An arginine on one of the target's helices reached across the interface and hydrogen-bonded to the binder's backbone, at the turn between its second and third helices. The target was an HTH tetR-type domain-containing protein, and the binder a 63-residue minibinder. All structures and outcomes here were predicted by computation, and none was measured.

Target sequence: MRSKTTRDEIIGAADDLFSRQGYEHTSFADIADVVKISRGNFYHHFKSKDEILDAVINRRLTDRQAMLERWEIEGETPEDRIRSFIDILIVNGEKIKRYGCPIGTLTSELAKLNHTAQGDANRLFTLFRTWLRRQFAALGREADADLLAMHLLARSQGVATLSNAFQDEEFVRQEVEQMYGWLRSCAAGSAPE

Starting binder: GIEEALRRIAIALYYASEGDSPEEKKLHQDLMLFIIHELTNEEYNLFIKIYKEVYAELKRLAQ

Modelled complex:
Amino acid sequence: MRSKTTRDEIIGAADDLFSRQGYEHTSFADIADVVKISRGNFYHHFKSKDEILDAVINRRLTDRQAMLERWEIEGETPEDRIRSFIDILIVNGEKIKRYGCPIGTLTSELAKLNHTAQGDANRLFTLFRTWLRRQFAALGREADADLLAMHLLARSQGVATLSNAFQDEEFVRQEVEQMYGWLRSCAAGSAPE
Amino acid sequence: GIEEALRRIAIALYYASEGDSPEEKKLHQDLMLFIIHELTNEEYNLFIKIYKEVYAELKRLAQ
């Protein structure tokens, strides 16, 4: 068992701050304050905010891969596993309401900045898109699996955005219930919608 | 054949997921990238079936 390193703490703090207040608005001082280290100690680990951003994106990818592995183990059917994806809106509902989706908000911010890391941040969407496509294919929908995956991603991002915009927990719950119904219709061979 | 190769990958994934070293974490990441992005849908579905079996067996033996 390896102890948590200062580097790991910096990445975790940066990830949290990027989610809560955005990449551009977050300074080294903000991160150092959360970790409770000197700025000199901080610079020992990271020389630029771009280095921290790269590390955060890689950590997010690794964490989501582990989460998907867990859903594969725990979910008995492809429908159960897709339901776990929909349930992110409930499980993370408070953070999504307050701060929006950490994936969508970061990728949009980096796009506006013309930041070179936008492509790397988009790998998080590609990860979920590819994994969802495999689940819909296993559900018997191989012919339109990618369309269904993208449709679900679009709905999830839309629900997250509007939950944040309107601070509306009931909206999220209602939309999640509708997504469950839609998923059941996909399993029965009905068209999306 | 393909099932034996996928079983070896499944065993590697299990132990990489249990490890804490930087090397084990990197291996886990690389294996998950390969499994999710490079397999055909048929190979992926077969892999998940195999991994559930391997996971259950190795978890039991570790008790």
């Amino acid at each position: 068992m390896r102890s948590k390193t200062t580097r790991d703490e910096i990445i975790g703090a940066a990830d949290d701050l990027f989610s809560r207040q955005g990449y551009e608005h977050t300074s080294f001082a903000d991160i150092a304050d959360v970790v409770k280290i000197s700025r000199g100690n901080f610079y020992h680990h990271f020389k630029s905010k771009d280095e921290i951003l790269d590390a955060v994106i890689n950590r997010r990818l690794t964490d989501r891969q582990a989460m998907l592995e867990r859903w594969e183990i725990e979910g008995e059917t492809p429908e159960d596993r897709i339901r776990s994806f929909i349930d992110i809106l409930i499980v993370n509902g408070e953070k999504i309401k307050r701060y929006g989706c950490p994936i969508g908000t970061l990728t949009s911010e980096l796009a506006k900045l013309n930041h070179t890391a936008q492509g790397d941040a988009n790998r998080l969407f590609t990860l979920f898109r590819t994994w969802l496509r495999r689940q819909f294919a296993a559900l018997g929908r191989e012919a339109d699996a990618d369309l269904l995956a993208m449709h679900l991603l679009a709905r999830s991002q839309g629900v997250a955005t509007l939950s944040n915009a309107f601070q509306d927990e009931e909206f999220v719950r209602q939309e999640v219930e509708q997504m469950y119904g839609w998923l059941r219709s996909c399993a029965a061979g009905s068209a999306p919608e | 054949g393909i099932e034996e190769a996928l079983r070896r990958i499944a065993i590697a994934l299990y132990y990489a997921s249990e490890g804490d070293s930087p090397e084990e974490k990197k291996l886990h990441q690389d294996l998950m990238l390969f499994i999710i992005h490079e397999l055909t849908n048929e190979e992926y579905n077969l892999f998940i079936k195999i991994y559930k079996e391997v996971y259950a067996e190795l978890k039991r033996l570790a008790q």

That arginine was the target's Arg134. Every mutation was made in the binder, and each mutant was compared with its parent, the best design up to that point.

## Ile36Trp and Asn45Arg

Ile36, in helix 2, lay against the target's Leu127 and Thr130, its backbone hydrogen-bonded to Arg134. Asn45, in helix 3, grazed target Ala138. Swapped into the parent, Ile36Trp and Asn45Arg severely impaired predicted binding. No reliable complex emerged; tryptophan may have been too bulky, but it was not tested alone.

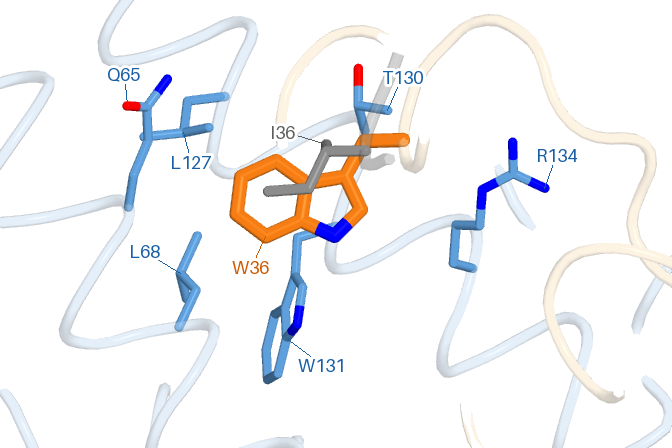
Ile36Trp, with the old side chain gray, the new one orange, and target residues including Leu127, Thr130 and Arg134 blue. The close-ups each come from a single predicted structure, whose polar contacts are dashed; a bond that most other predictions lack is treated as absent in the text.

## Asn41Trp and Tyr44Arg

In helix 3, Asn41 hydrogen-bonded to target Arg134 and Glu142, while Tyr44 bonded to Glu72 and Trp131 and leaned on Arg134. The Asn41Trp and Tyr44Arg substitutions greatly reduced predicted affinity. The binder could not be placed with confidence, perhaps because this polar network was disrupted.

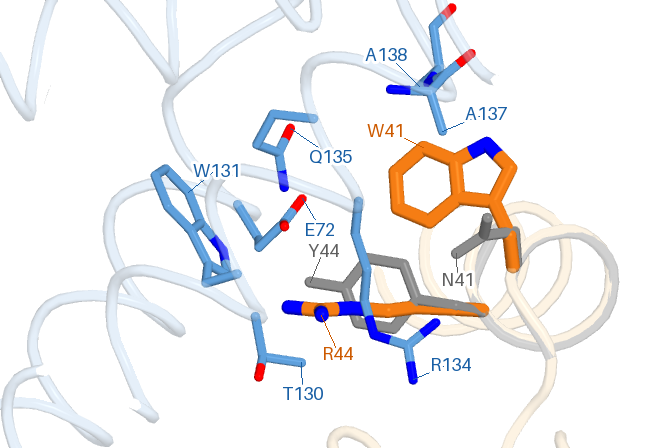
Asn41Trp and Tyr44Arg overlaid on the parent's pose, near target Glu72, Trp131 and Arg134.

## Asp20Trp and Leu39Asp

Both positions lay in loops, Asp20 against target Arg2 and Leu39 with its backbone bonded to Arg134. Asp20Trp and Leu39Asp yielded a far looser binder in the prediction. Its position was uncertain, and the old contacts offered no clear explanation.

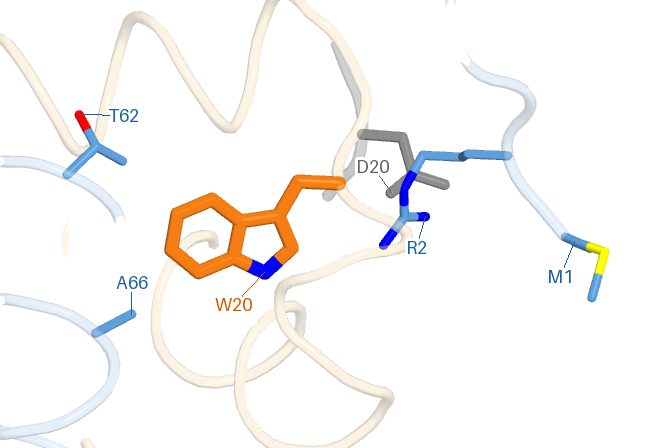
Asp20Trp beside target Met1 and Arg2.

## Met32Leu and Leu33Asp

These helix 2 neighbours both rested on target Gln65, with Met32 also reaching Glu69. Introducing Met32Leu and Leu33Asp weakened modelled binding. Leu32 kept the methionine's partners, but Asp33 only brushed Gln65, and binder Gln29 lost its hydrogen bond to target Asn58. Those losses apparently outweighed gains that included a salt bridge from binder Lys25 to target Asp8.

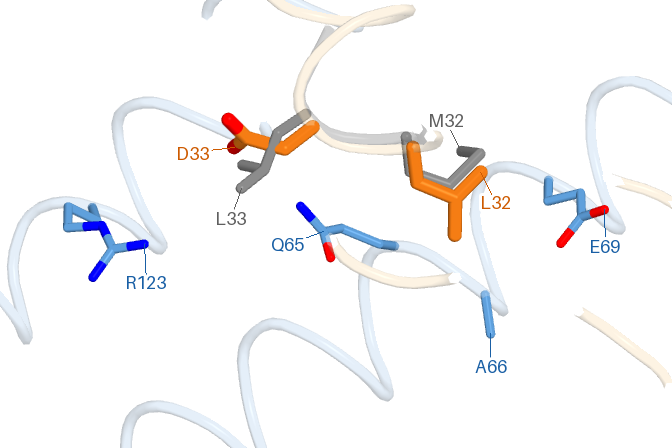
Met32Leu and Leu33Asp with target Gln65, Ala66 and Glu69.

## Ile36Val and Ile48Leu

Ile36 sat on target Leu127 and Thr130, and Ile48, in helix 3, on Glu72. The Ile36Val and Ile48Leu substitutions sharply lowered computed affinity, leaving no trustworthy structure. Both preserved hydrophobic character, which suggested that exact shape mattered at one or both positions.

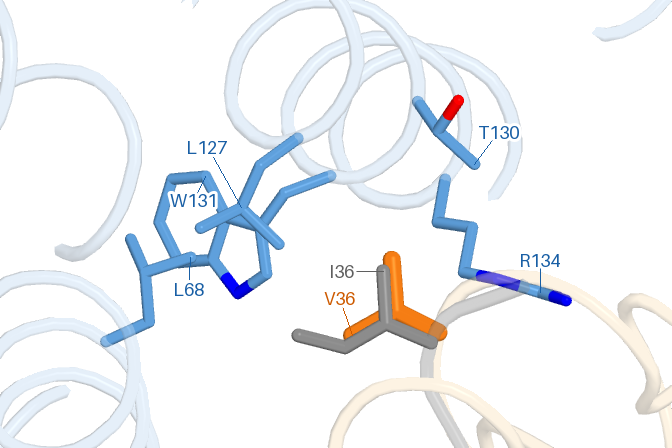
Ile36Val among target Leu127, Thr130 and Trp131.

## His28Tyr and Lys52Arg

His28, in helix 2, touched target Ala66 and hydrogen-bonded to Glu69. Lys52, in helix 3, lay on target Ile73 and bonded to the backbone of Glu72 and Gly75, close to the like-charged Arg81. Applied together, His28Tyr and Lys52Arg yielded a tighter predicted binder, which became the parent.

Tyr28 kept the histidine's contacts and spread over target Thr62, Gln65 and Glu69, while Arg52 added a bond to the Ile73 backbone. Binder Gln29 shifted its bond to the backbone of target Asn58 and picked up Leu61 and Gln65. The broader ring may have helped, as may a guanidinium group suited to bonding with backbone carbonyls.

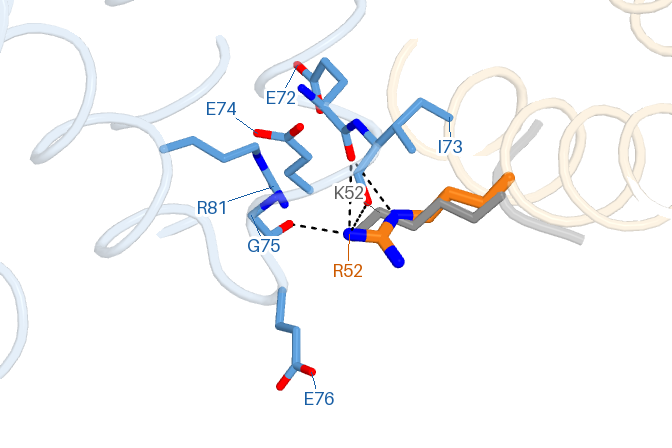
Lys52Arg beside target Glu72, Ile73, Gly75 and Arg81.

## Leu39Trp and Arg52Phe

Leu39 held target Arg134 through its backbone, and Arg52 bonded to the main chain of Glu72, Ile73 and Gly75. In the new parent, Leu39Trp and Arg52Phe badly impaired predicted binding, with no dependable placement. Phenylalanine cannot donate those hydrogen bonds, though tryptophan could also have disturbed the turn.

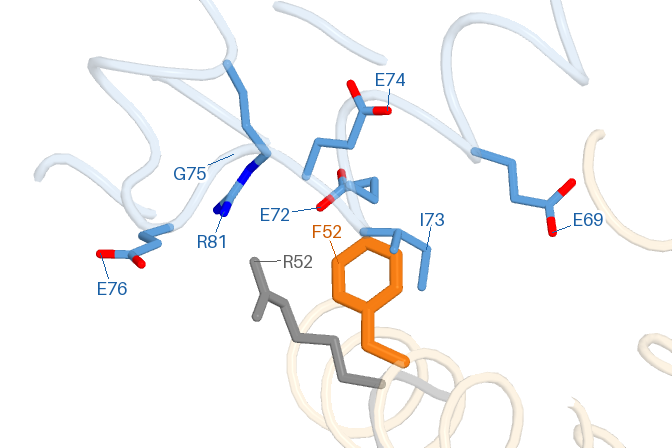
Arg52Phe overlaid on the parent's pose, near target Glu72, Ile73 and Gly75.

## Tyr44Ala and Tyr55Pro

Tyr44 lay against target Glu72 and Arg134, and Tyr55, farther along helix 3, against Ile73. The Tyr44Ala and Tyr55Pro substitutions cut expected affinity steeply. No convincing complex formed, plausibly because both rings were gone and proline tends to break helices.

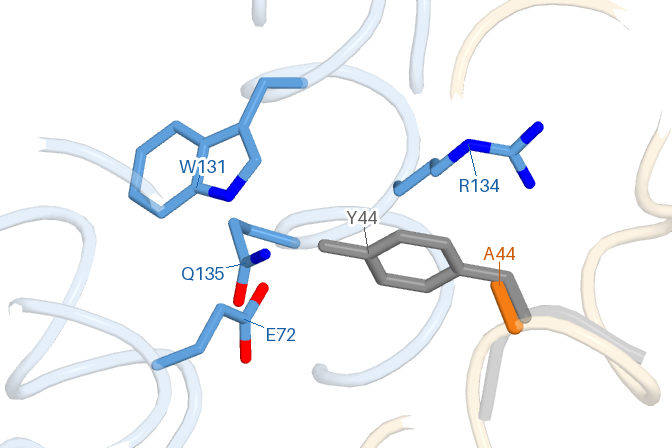
Tyr44Ala overlaid on the parent's pose, with target Glu72, Trp131 and Arg134.

## Lys25Arg and Glu38Asp

In helix 2, Lys25 paired with target Asp8 near Arg2, while Glu38 skimmed Arg134. Lys25Arg and Glu38Asp yielded a binder predicted to be about equivalent to the parent, and were not kept. Arg25 lost the salt bridge and approached target Lys4, and Asp38 remained marginal. Both positions seemed peripheral.

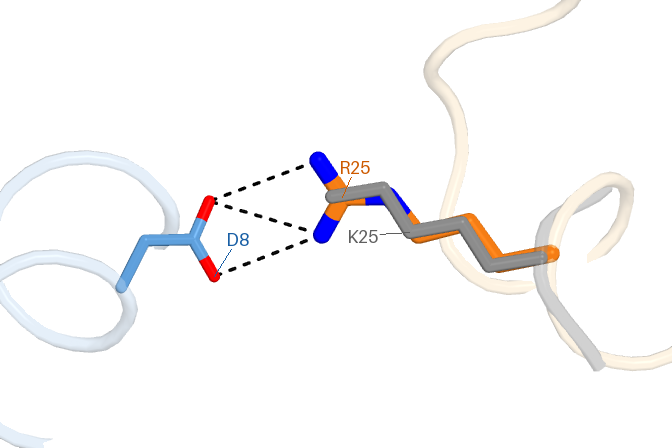
Lys25Arg with target Asp8.

## Asn41Phe and Arg52Lys

Asn41 now hydrogen-bonded to target Arg133 and Arg134, and Arg52 to the backbone around Ile73. Swapping in Asn41Phe and Arg52Lys left modelled binding essentially unaltered, so the parent stayed. Phe41 settled on target Ala137 and Ala138, and Lys52 lost the Ile73 hydrogen bond. New nonpolar packing may have offset the lost bonds.

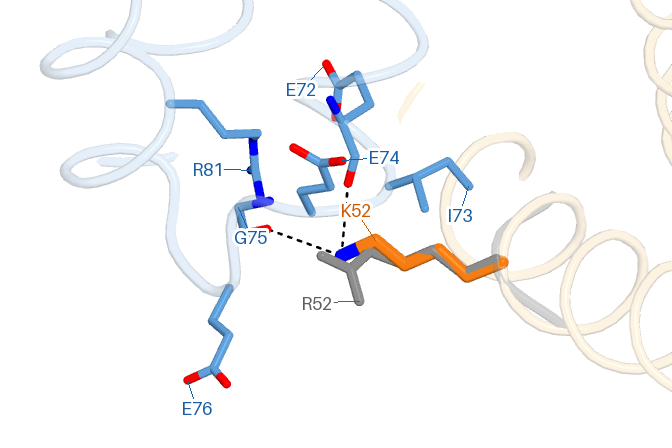
Arg52Lys near target Glu72, Ile73 and Gly75.

## Gln29Leu and Arg52Val

Gln29, in helix 2, touched target Leu61 and made hydrogen bonds with Asn58, Thr62 and Gln65; Arg52 held the backbone around Ile73. The Gln29Leu and Arg52Val substitutions greatly reduced computed affinity. The binding mode was unresolved, possibly because neither new side chain could hydrogen-bond.

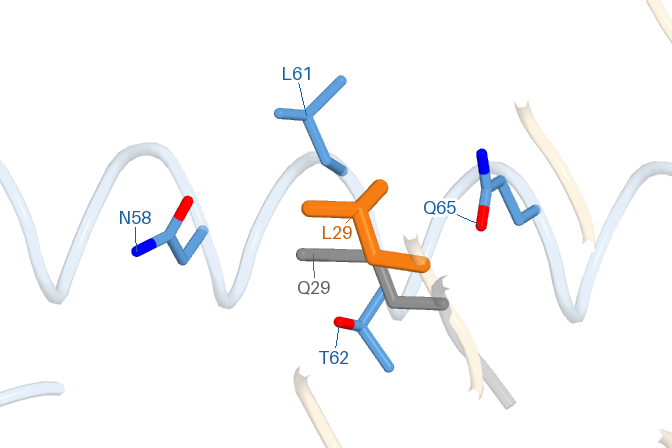
Gln29Leu with target Asn58, Leu61, Thr62 and Gln65.

## Gln29Lys and Asn41Phe

Gln29 lay along the target helix from Asn58 to Gln65, and Asn41 met Arg133 and Arg134. Gln29Lys and Asn41Phe gave a much looser predicted binder, without a credible docking. Since Phe41 had been tolerated alongside Lys52, suspicion fell on Lys29, which lacks glutamine's neutral amide.

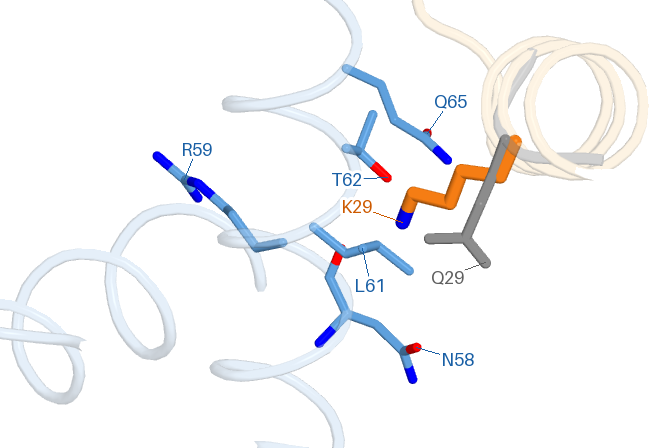
Gln29Lys overlaid on the parent's pose, near target Asn58, Leu61 and Thr62.

## Met32Leu and Ile35Arg

Met32 covered target Gln65 and Glu69, while Ile35, a helical turn away, scarcely reached Arg134. Placed in the parent, Met32Leu and Ile35Arg impaired predicted binding. Arg35 gained a salt bridge to target Glu72, but binder Tyr28 lost its packing against Thr62, Gln65 and Glu69. That may have been the cost; Leu32 kept its partners and had again not been tested alone.

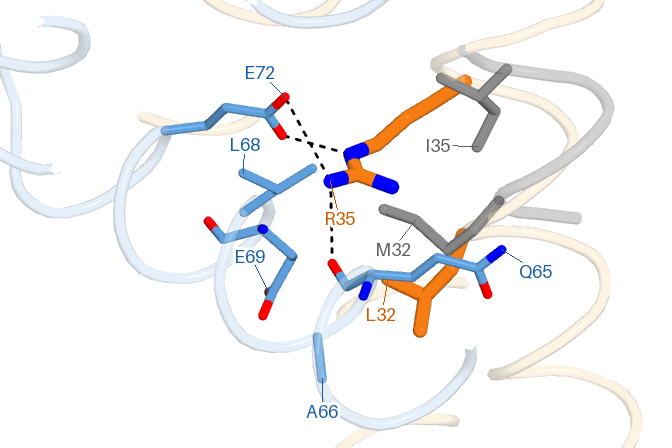
Met32Leu and Ile35Arg with target Gln65, Glu69 and Glu72.

## Met32Arg and Tyr44Phe

Met32 rested on target Gln65 and Glu69, and Tyr44 hydrogen-bonded to Glu72. The Met32Arg and Tyr44Phe substitutions drastically lowered modelled affinity, and the interface could not be defined. Either crowding at position 32 or loss of the tyrosine hydroxyl could have been responsible.

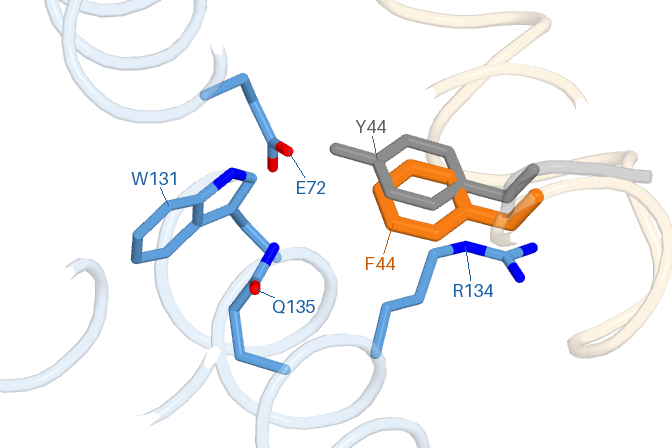
Tyr44Phe among target Glu72, Trp131 and Arg134.

## Asn41Asp and Asn45Gln

Asn41 offered a neutral amide to target Arg133 and Arg134, and Asn45 just reached Ala138. Asn41Asp and Asn45Gln yielded a binder computed to be tighter, and it became the parent. Asp41 formed salt bridges with both arginines, whereas Gln45 only grazed Arg134 and Ala138. Complementary charge was the likelier explanation, although the mutations were not separated.

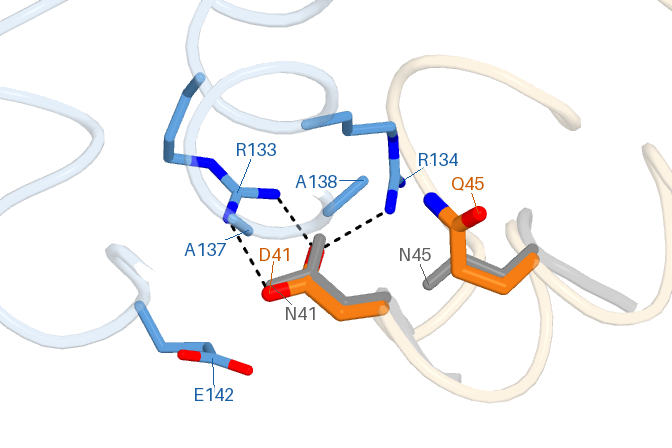
Asn41Asp and Asn45Gln with target Arg133, Arg134 and Ala138.

## Asp41Asn and Arg52Lys

Asp41 paired with target Arg133 and Arg134, and Arg52 now bonded to the backbone of Glu72 and Gly75. Swapped into this parent, Asp41Asn and Arg52Lys weakened predicted binding. Lys52 kept the arginine's contacts, but Asn41 traded the salt bridges for hydrogen bonds to target Arg134 and Glu142, again suggesting that the negative charge mattered.

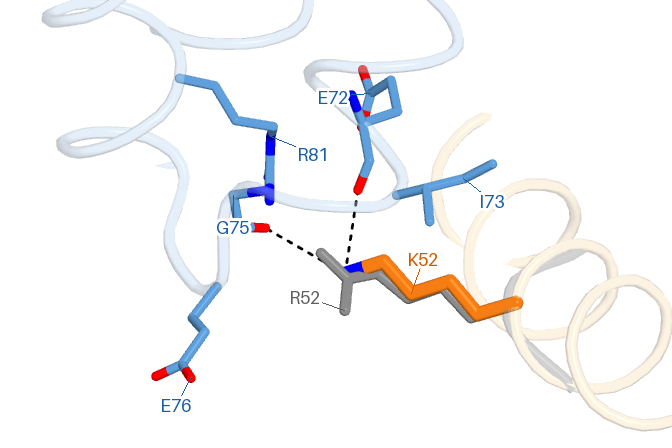
Arg52Lys beside target Glu72, Gly75 and Arg81.

## The design and its target

The best design carried His28Tyr, Asn41Asp, Asn45Gln and Lys52Arg, and was predicted to bind far better than the start.

Final binder: GIEEALRRIAIALYYASEGDSPEEKKLYQDLMLFIIHELTDEEYQLFIKIYREVYAELKRLAQ

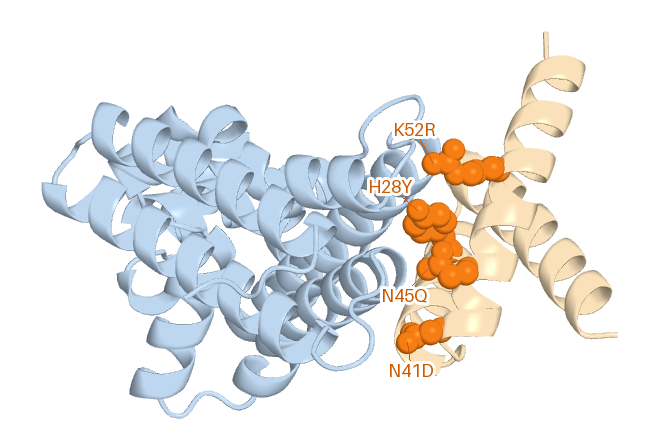
The whole final complex, with the target pale blue, the binder pale orange and the side chains that differ from the start as orange spheres.

Along binder helix 2, the predictions favored tyrosine at 28 against target Gln65, Ala66 and Glu69, glutamine at 29 by Thr62, methionine at 32, and isoleucine at 36 against Leu127, Thr130 and Trp131. The following turn presented its backbone to target Arg134. Along helix 3, they favored aspartate at 41 facing target Arg133 and Arg134, tyrosine at 44 and isoleucine at 48 on Glu72, and a long hydrogen-bond donor at 52 for the backbone of Glu72 and Gly75. Binder Tyr55 and the unmutated Tyr51 covered target Ile73.

The predictions disfavored mutants that resized position 36, replaced Gln29, Met32, Leu39 or Tyr44, or made position 52 hydrophobic. Because mutations came in pairs, each of these preferences remained an inference.